Mutations in a minibinder directed at a dITP/XTP pyrophosphatase

The target was a dITP/XTP pyrophosphatase from Thermoprotei, or possibly one domain of it. Its site combined a largely hydrophobic helix (Leu42, Leu45, Tyr46, Val49, Leu53) with neighbouring strands bearing Phe118 and Val120. Asp39, Arg56 and Lys119 supplied charge.

Target sequence: MFLVSRNEGKIKEFKDLGLSECVDVVPVSLDKVEIQSDDLALIALYSAVQASLYLRDFFFVEDAGLYITSLKGFPGPYSSYVYKTIGVDGVLKLLSGVVDRTAYFESVIVLHCPRQGFKVFKGSVWGTISFEARGSSGFGFDPIFIPEGHTRTFAEMDLETKNSLSHRARAFRAMVSWLRTAYKSQVQEI

Starting binder sequence: MEKTEEEMREIVLETIRELGRLLREDHEALGWTPDEAARVYRRLVIFLIREFEAFRRRARRRRRR

The two are predicted to dock like this:
Amino acid sequence: MFLVSRNEGKIKEFKDLGLSECVDVVPVSLDKVEIQSDDLALIALYSAVQASLYLRDFFFVEDAGLYITSLKGFPGPYSSYVYKTIGVDGVLKLLSGVVDRTAYFESVIVLHCPRQGFKVFKGSVWGTISFEARGSSGFGFDPIFIPEGHTRTFAEMDLETKNSLSHRARAFRAMVSWLRTAYKSQVQEI
Amino acid sequence: MEKTEEEMREIVLETIRELGRLLREDHEALGWTPDEAARVYRRLVIFLIREFEAFRRRARRRRRR
């Protein structure tokens, strides 16, 4: 099953998730125009539709974002841009003196099935923004996100631990579960 | 291998059908009302038509006498 992505952090996480689900995840790099939108699902759908012109096989795309409640959902769909501009430190400064540090990550997967078309899967994980960046694993805003029920940031977790509870893992497992119930004969089982 | 114009037209038409099916049957999974889904459908159909026209312009340039 193909993953259309150039994000090395996502590729690493999805390949590990694929191994745990007995699914071979093969990354493919395609040139595409990324749209700007406040809607994560619309961004993911555009990417999938664009990719489907050049790849008529089982493939998926994923878009994800960090949503901070006290910042009215910022950075949300703009998480990559915000990370590349003001970074982790910039977001922490925006939260200086803020009492409510509630946040969530959301992932949207759009799957393309030959002849069946598109299907959408979502996953989310609630948590809080830490007061300082901690850890060096993962990518993006992982160093400042503490998932609910834990004391460590995503960046303080190894790949397997993050993949046991993350938004991305939840969306991926929903996709695999659907494929096994609806398209069992079309799933590439190892 | 380069796709022919006919092959690309078929892919675009199939993608439009696949998109229509998603938006009629699963718009709620995307978090959209039927009206929002209809607007998204129109935007993506226009995008696909433009991609096909760009493909045709590139194919014509390759066939110039």

The 65-residue binder presented two helices to this site. All structures were computational predictions, and all outcomes came from assessing their interfaces rather than from experiment. Each variant was made from, and compared with, the best design so far, termed the incumbent. Mutations always refer to the binder.

With Gly31Ser, Leu44Met and Phe47Thr, predicted affinity stayed about the same, and the starting design remained the incumbent. Met44 kept the packing on target Leu45 and Tyr46 but lost Val49, while the smaller Thr47 retained target Tyr46 without Gln50. Position 31 only grazed the target either way. Binder Thr15 gained packing on target Leu53, which may have offset some losses.

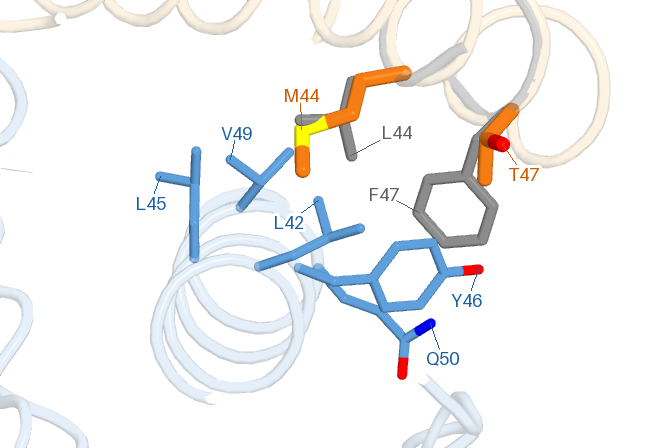
Leu44Met and Phe47Thr beside target Leu45, Tyr46, Val49 and Gln50, with old side chains gray, new ones orange and target residues blue. Only one of the repeated predictions is pictured each time, with dashes for its possible hydrogen bonds; the text goes by what most predictions agree on, which may be fewer bonds.

Val12Asp, Leu19Phe, Arg21Leu and Asp26Glu together gave a large predicted impairment and were discarded. The variant could not be placed reliably, so its contacts were unknown. Leucine could not reproduce the side-chain hydrogen bonding of Arg21, which had engaged the backbone of target Gln116, and Asp12 may have brought charge near target Leu53. No single cause could be assigned.

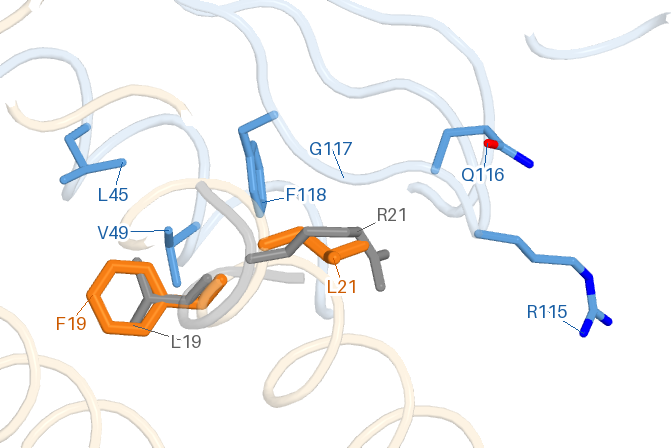
Leu19Phe and Arg21Leu with target Leu45, Val49, Gln116 and Phe118.

Put simply, Lys3Met, Glu14Gln and Leu22Phe were predicted to make the binder stick more tightly, and this variant became the incumbent. In the first helix, Phe22 preserved leucine's packing on target Leu45, Phe118 and Val120 and added Lys119, suggesting that the ring better filled the space between the target's helix and strands. Gln14 hydrogen-bonded to target Arg56, which Glu14 had only brushed, while Met3 remained marginal. The gain could not be divided among them.

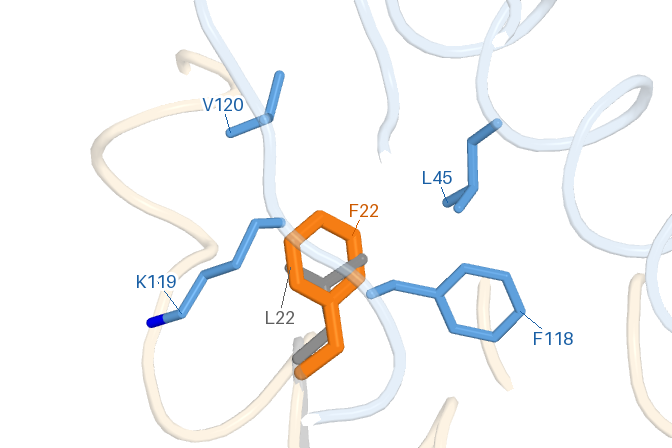
Leu22Phe with target Leu45, Phe118, Lys119 and Val120.

With Ile11Val, Gln14Glu, Thr15Val and Arg43Glu, predicted affinity increased, and all four were carried forward. Val15 gave up threonine's hydrogen bond to target Arg56 but packed on Ser52 and Leu53 as well as Phe118, plausibly a better match to these greasy surroundings. The restored Glu14 now formed a salt bridge with Arg56, perhaps replacing the lost polar partner. Val11 packed only on target Leu53, and Glu43 scarcely reached the target.

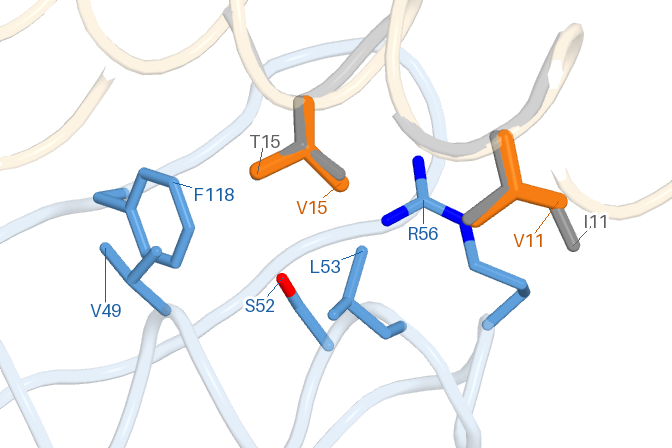
Thr15Val and Ile11Val with target Ser52, Leu53, Arg56 and Phe118.

Glu14Leu, Leu19Phe and Glu43Ser produced a large predicted impairment, leaving the incumbent in place. Leu14 lay against target Arg56 but could not pair with its charge. Phe19 shifted from target Leu45 to Val49 and Phe118, where its bulk may have disturbed the fit. Ser43 stayed peripheral.

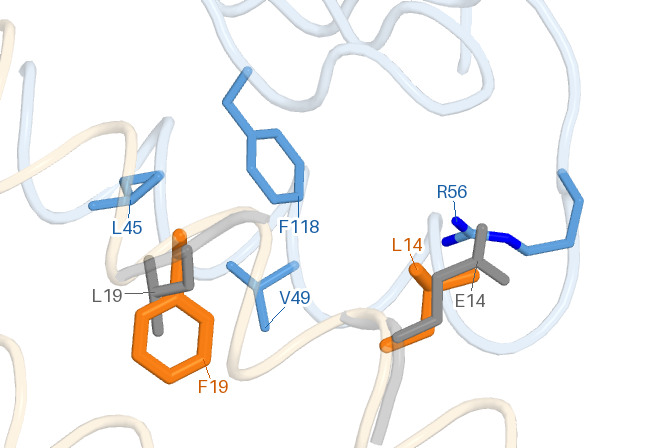
Leu19Phe and Glu14Leu with target Leu45, Val49, Arg56 and Phe118.

Glu14Lys, Leu19Phe, Arg21Phe and Glu43Asp were expected to make the binder stick less tightly and were not retained. Lys14 replaced the salt bridge with a like charge near target Arg56, and Phe19 again left Leu45 for Val49 and Phe118. Phe21 made no stable contact, whereas arginine had hydrogen-bonded to the backbone of target Arg115 and Gln116. Asp43 hardly touched the target. The contacts did not explain why this penalty was smaller than the preceding one.

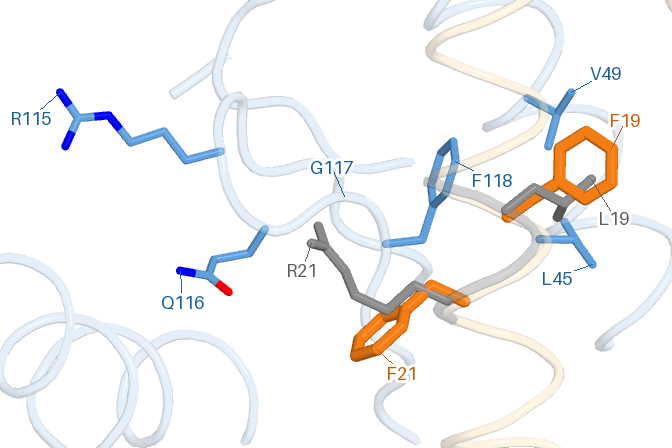
Leu19Phe and Arg21Phe with target Val49, Arg115, Gln116 and Phe118.

With Ile16Glu, Trp32Leu and Leu44Met, predicted affinity changed little, and the incumbent stood. Position 16 remained outside the interface, and Met44 matched leucine's contacts on the target helix. In the binder's loop, Leu32 lost tryptophan's hydrogen bond to target Asp39 and its packing on Ala41, Leu42 and Leu45. That this cost so little was not evident from the contacts.

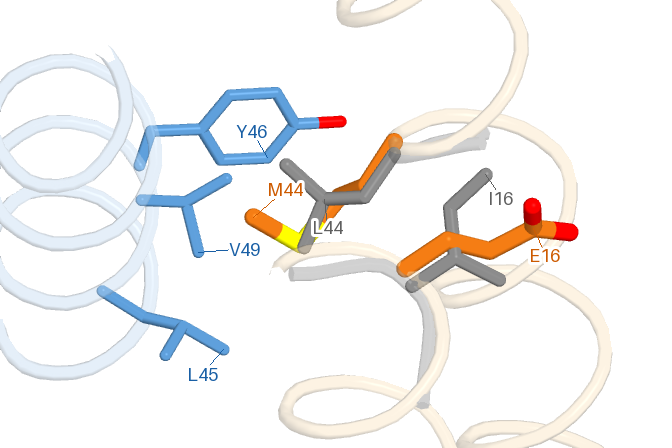
Leu44Met and Ile16Glu, shown with target Leu45, Tyr46 and Val49.

Glu14Pro, Asp26Asn, Val40Lys and Leu44His amounted to a severe predicted impairment and were rejected. No dependable binding geometry emerged. The mutations removed acidic partners of target Arg56 and Lys119 and put polar side chains where Val40 and Leu44 had covered the target's hydrophobic helix. Proline may also have distorted the binder's first helix.

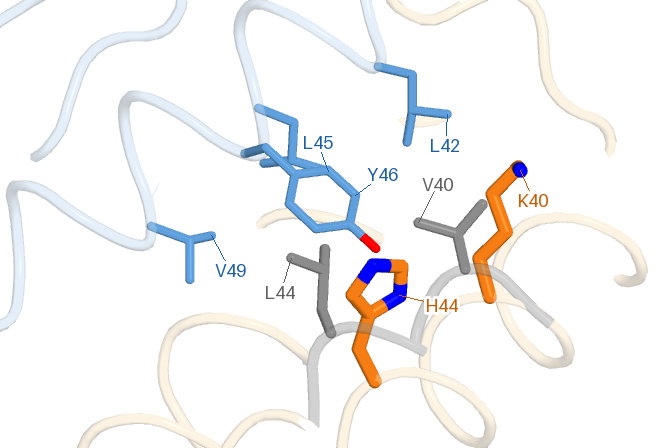
Leu44His and Val40Lys, laid onto the earlier design's pose, with target Leu42, Leu45, Tyr46 and Val49.

Leu19Phe, Arg21Gln, Phe22Tyr and Leu48Glu were predicted to make the binder stick far less tightly, so none was kept. The modelled placement was again uncertain. Leu48 had packed on target Val49 and Leu53, where a carboxylate would probably be costly to bury, and Tyr22 added a hydroxyl at another largely nonpolar position. The enlarged residue 19 and shortened residue 21 could also have contributed.

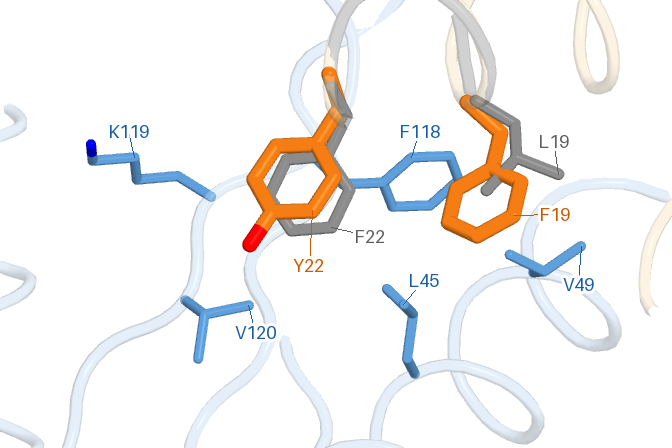
Phe22Tyr and Leu19Phe with target Leu45, Val49, Phe118 and Val120.

With Phe22Leu, Leu23Phe, Ala29His and Leu48Pro, predicted affinity fell sharply, and the incumbent was unchanged. The complex was too uncertain for contacts to be read. Pro48 probably disrupted the second helix where it met target Val49 and Leu53, and His29 added bulk where the binder's backbone had bonded to target Lys122. Leu22 alone seemed an unlikely cause, since the starting design had accommodated it.

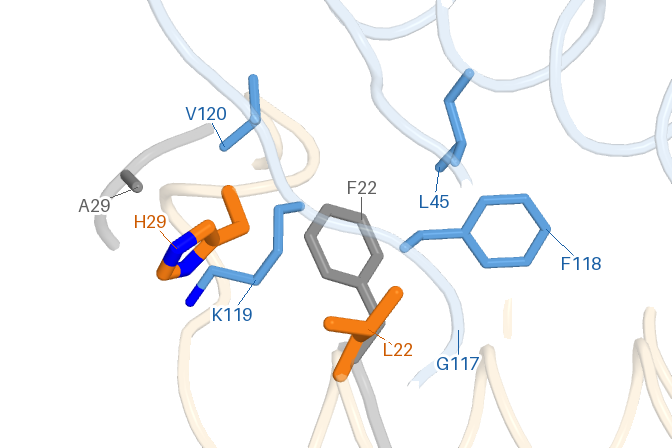
Phe22Leu and Ala29His, laid onto the earlier design's pose, with target Leu45, Phe118, Lys119 and Val120.

Met1Ser, Asp35Glu, Glu51Met and Arg62Ala gave a predicted improvement, and the variant became the incumbent. In the second helix, Met51 packed on target Gln50 and Leu53, whereas glutamate had reached only Leu53. A flexible, nonpolar side chain plausibly suited this surface better than a charge. The other three positions made no lasting target contact before or after, making Met51 the likeliest contributor, although it was not tested alone.

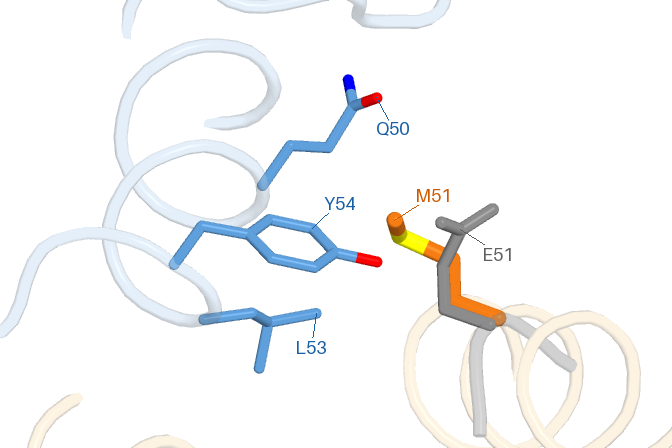
Glu51Met with target Gln50, Leu53 and Tyr54.

Arg21Gln, Phe22Leu, Ala29Glu and Trp32Met were expected to loosen binding greatly and were set aside. Gln21 lost the hydrogen bonds to the backbone of target Arg115 and Gln116, and Leu22 no longer packed on Lys119. Binder residues 29 and 30 both lost their backbone bonds to target Lys122, and Met32 merely skimmed Leu42. Because losing tryptophan had been tolerated earlier, the weakened hold on the strands seemed the likelier explanation.

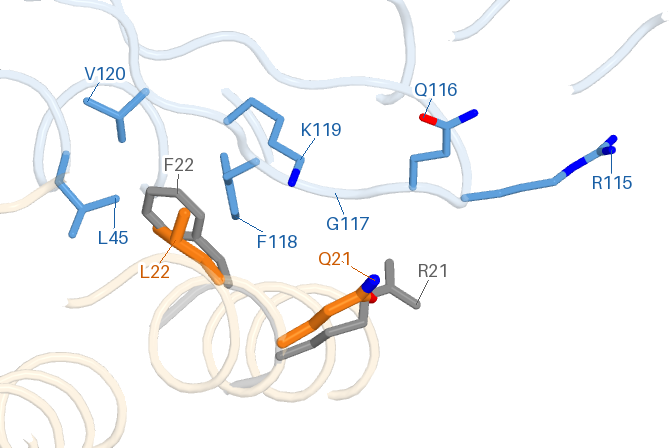
Phe22Leu and Arg21Gln with target Leu45, Arg115, Gln116, Phe118 and Lys119.

With Glu14Val, Asp26Asn and Glu43Ile, predicted affinity decreased, and the incumbent was retained. Val14 could not maintain the salt bridge to target Arg56, and Asn26 traded the bridge to Lys119 for packing on Val120. Binder Glu25 took over the pairing with Lys119, perhaps softening the loss, but binder Leu30 lost its backbone bond to target Lys122. Ile43 remained at the margin.

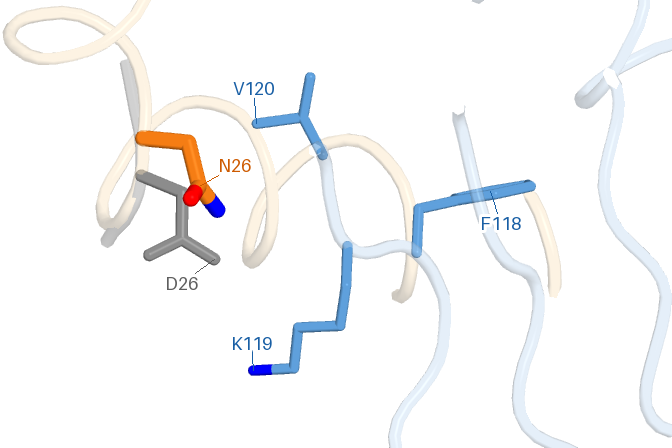
Asp26Asn with target Phe118, Lys119 and Val120.

Glu14Asp, Glu43Arg and Leu44Tyr caused a large predicted impairment and were not adopted. Asp14 kept the negative charge but barely reached target Arg56, presumably being too short, and Arg43 had no stable partner. Tyr44 added packing on target Leu42 and hydrogen bonds to the backbone of Leu42 and Tyr46. However, binder Val15, Leu30 and Met51 lost contact with target Phe118, Lys122 and Gln50, respectively, suggesting that the larger ring had shifted the binder.

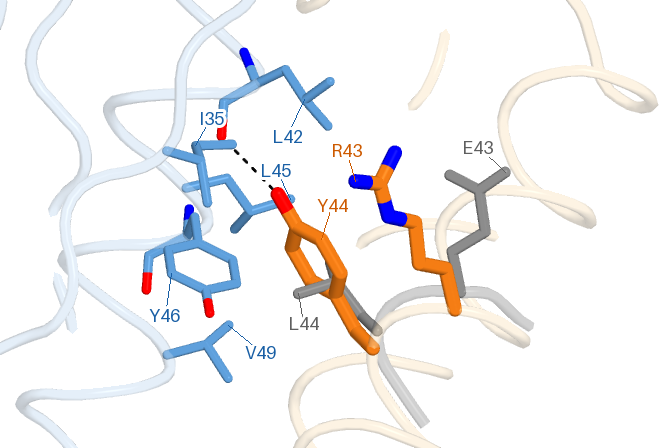
Leu44Tyr and Glu43Arg with target Leu42, Leu45, Tyr46 and Val49.

Glu14Arg, Glu43Asn and Phe47Ala were predicted to make the binder stick less tightly and were dropped. Arg14 hydrogen-bonded to the backbone of target Ser52 but placed a positive charge beside Arg56, and binder Glu18 lost its own salt bridge to that residue. Asn43 was out of contact. Ala47 kept target Tyr46 without Gln50, as Thr47 had in a neutral variant, so the charge reversal seemed the more probable cause.

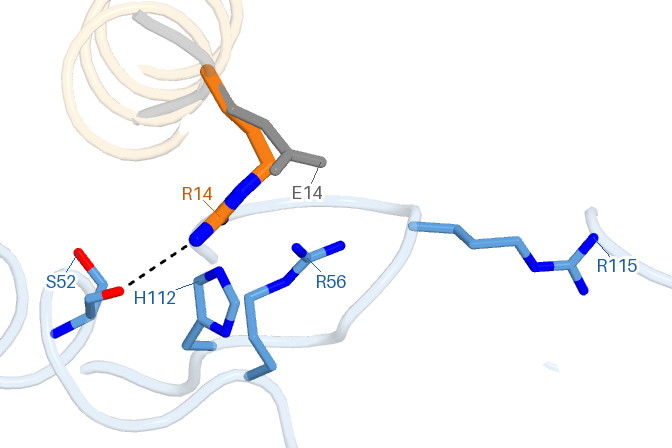
Glu14Arg with target Ser52, Arg56, His112 and Arg115.

The best design overall carried Met1Ser, Lys3Met, Ile11Val, Thr15Val, Leu22Phe, Asp35Glu, Arg43Glu, Glu51Met and Arg62Ala. Its interface was confidently modelled, and it was predicted to bind far better than the starting design.

Final binder sequence: SEMTEEEMREVVLEVIRELGRFLREDHEALGWTPEEAARVYRELVIFLIRMFEAFRRRARRARRR

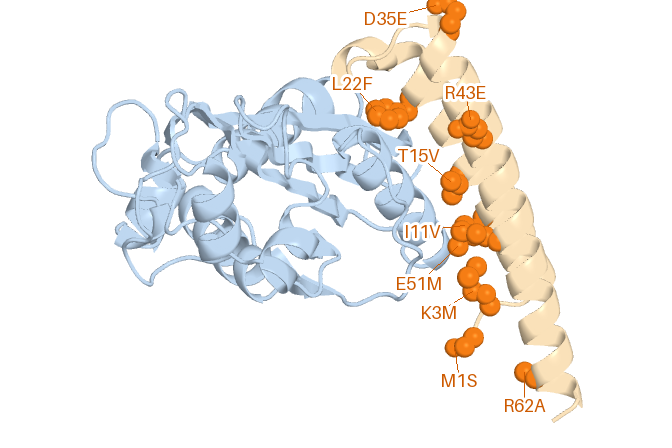
The final complex, with the target pale blue, the binder pale orange and side chains that differ from the start as orange spheres.

Although no mutation was tested alone, the predictions favored a nonpolar face over the target's helix and Phe118, formed by binder Val15, Leu19, Phe22, Val40, Leu48 and Met51, with leucine or methionine at 44. Around it they favored Glu14 and Glu18 against target Arg56, Asp26 against target Lys119, Arg21 reaching the backbone of target Arg115 and Gln116, and binder residues 29 and 30 bonding through their backbone to target Lys122. Binder Trp32 and Phe47 made contacts but appeared more replaceable.

The predictions disfavored variants with aromatic bulk at binder positions 19 or 44, charge or proline within the nonpolar face, or loss of Arg21 or Asp26. At position 14, they favored a long side chain able to accept a hydrogen bond from target Arg56, as in glutamate or glutamine, over shorter, nonpolar or positively charged ones.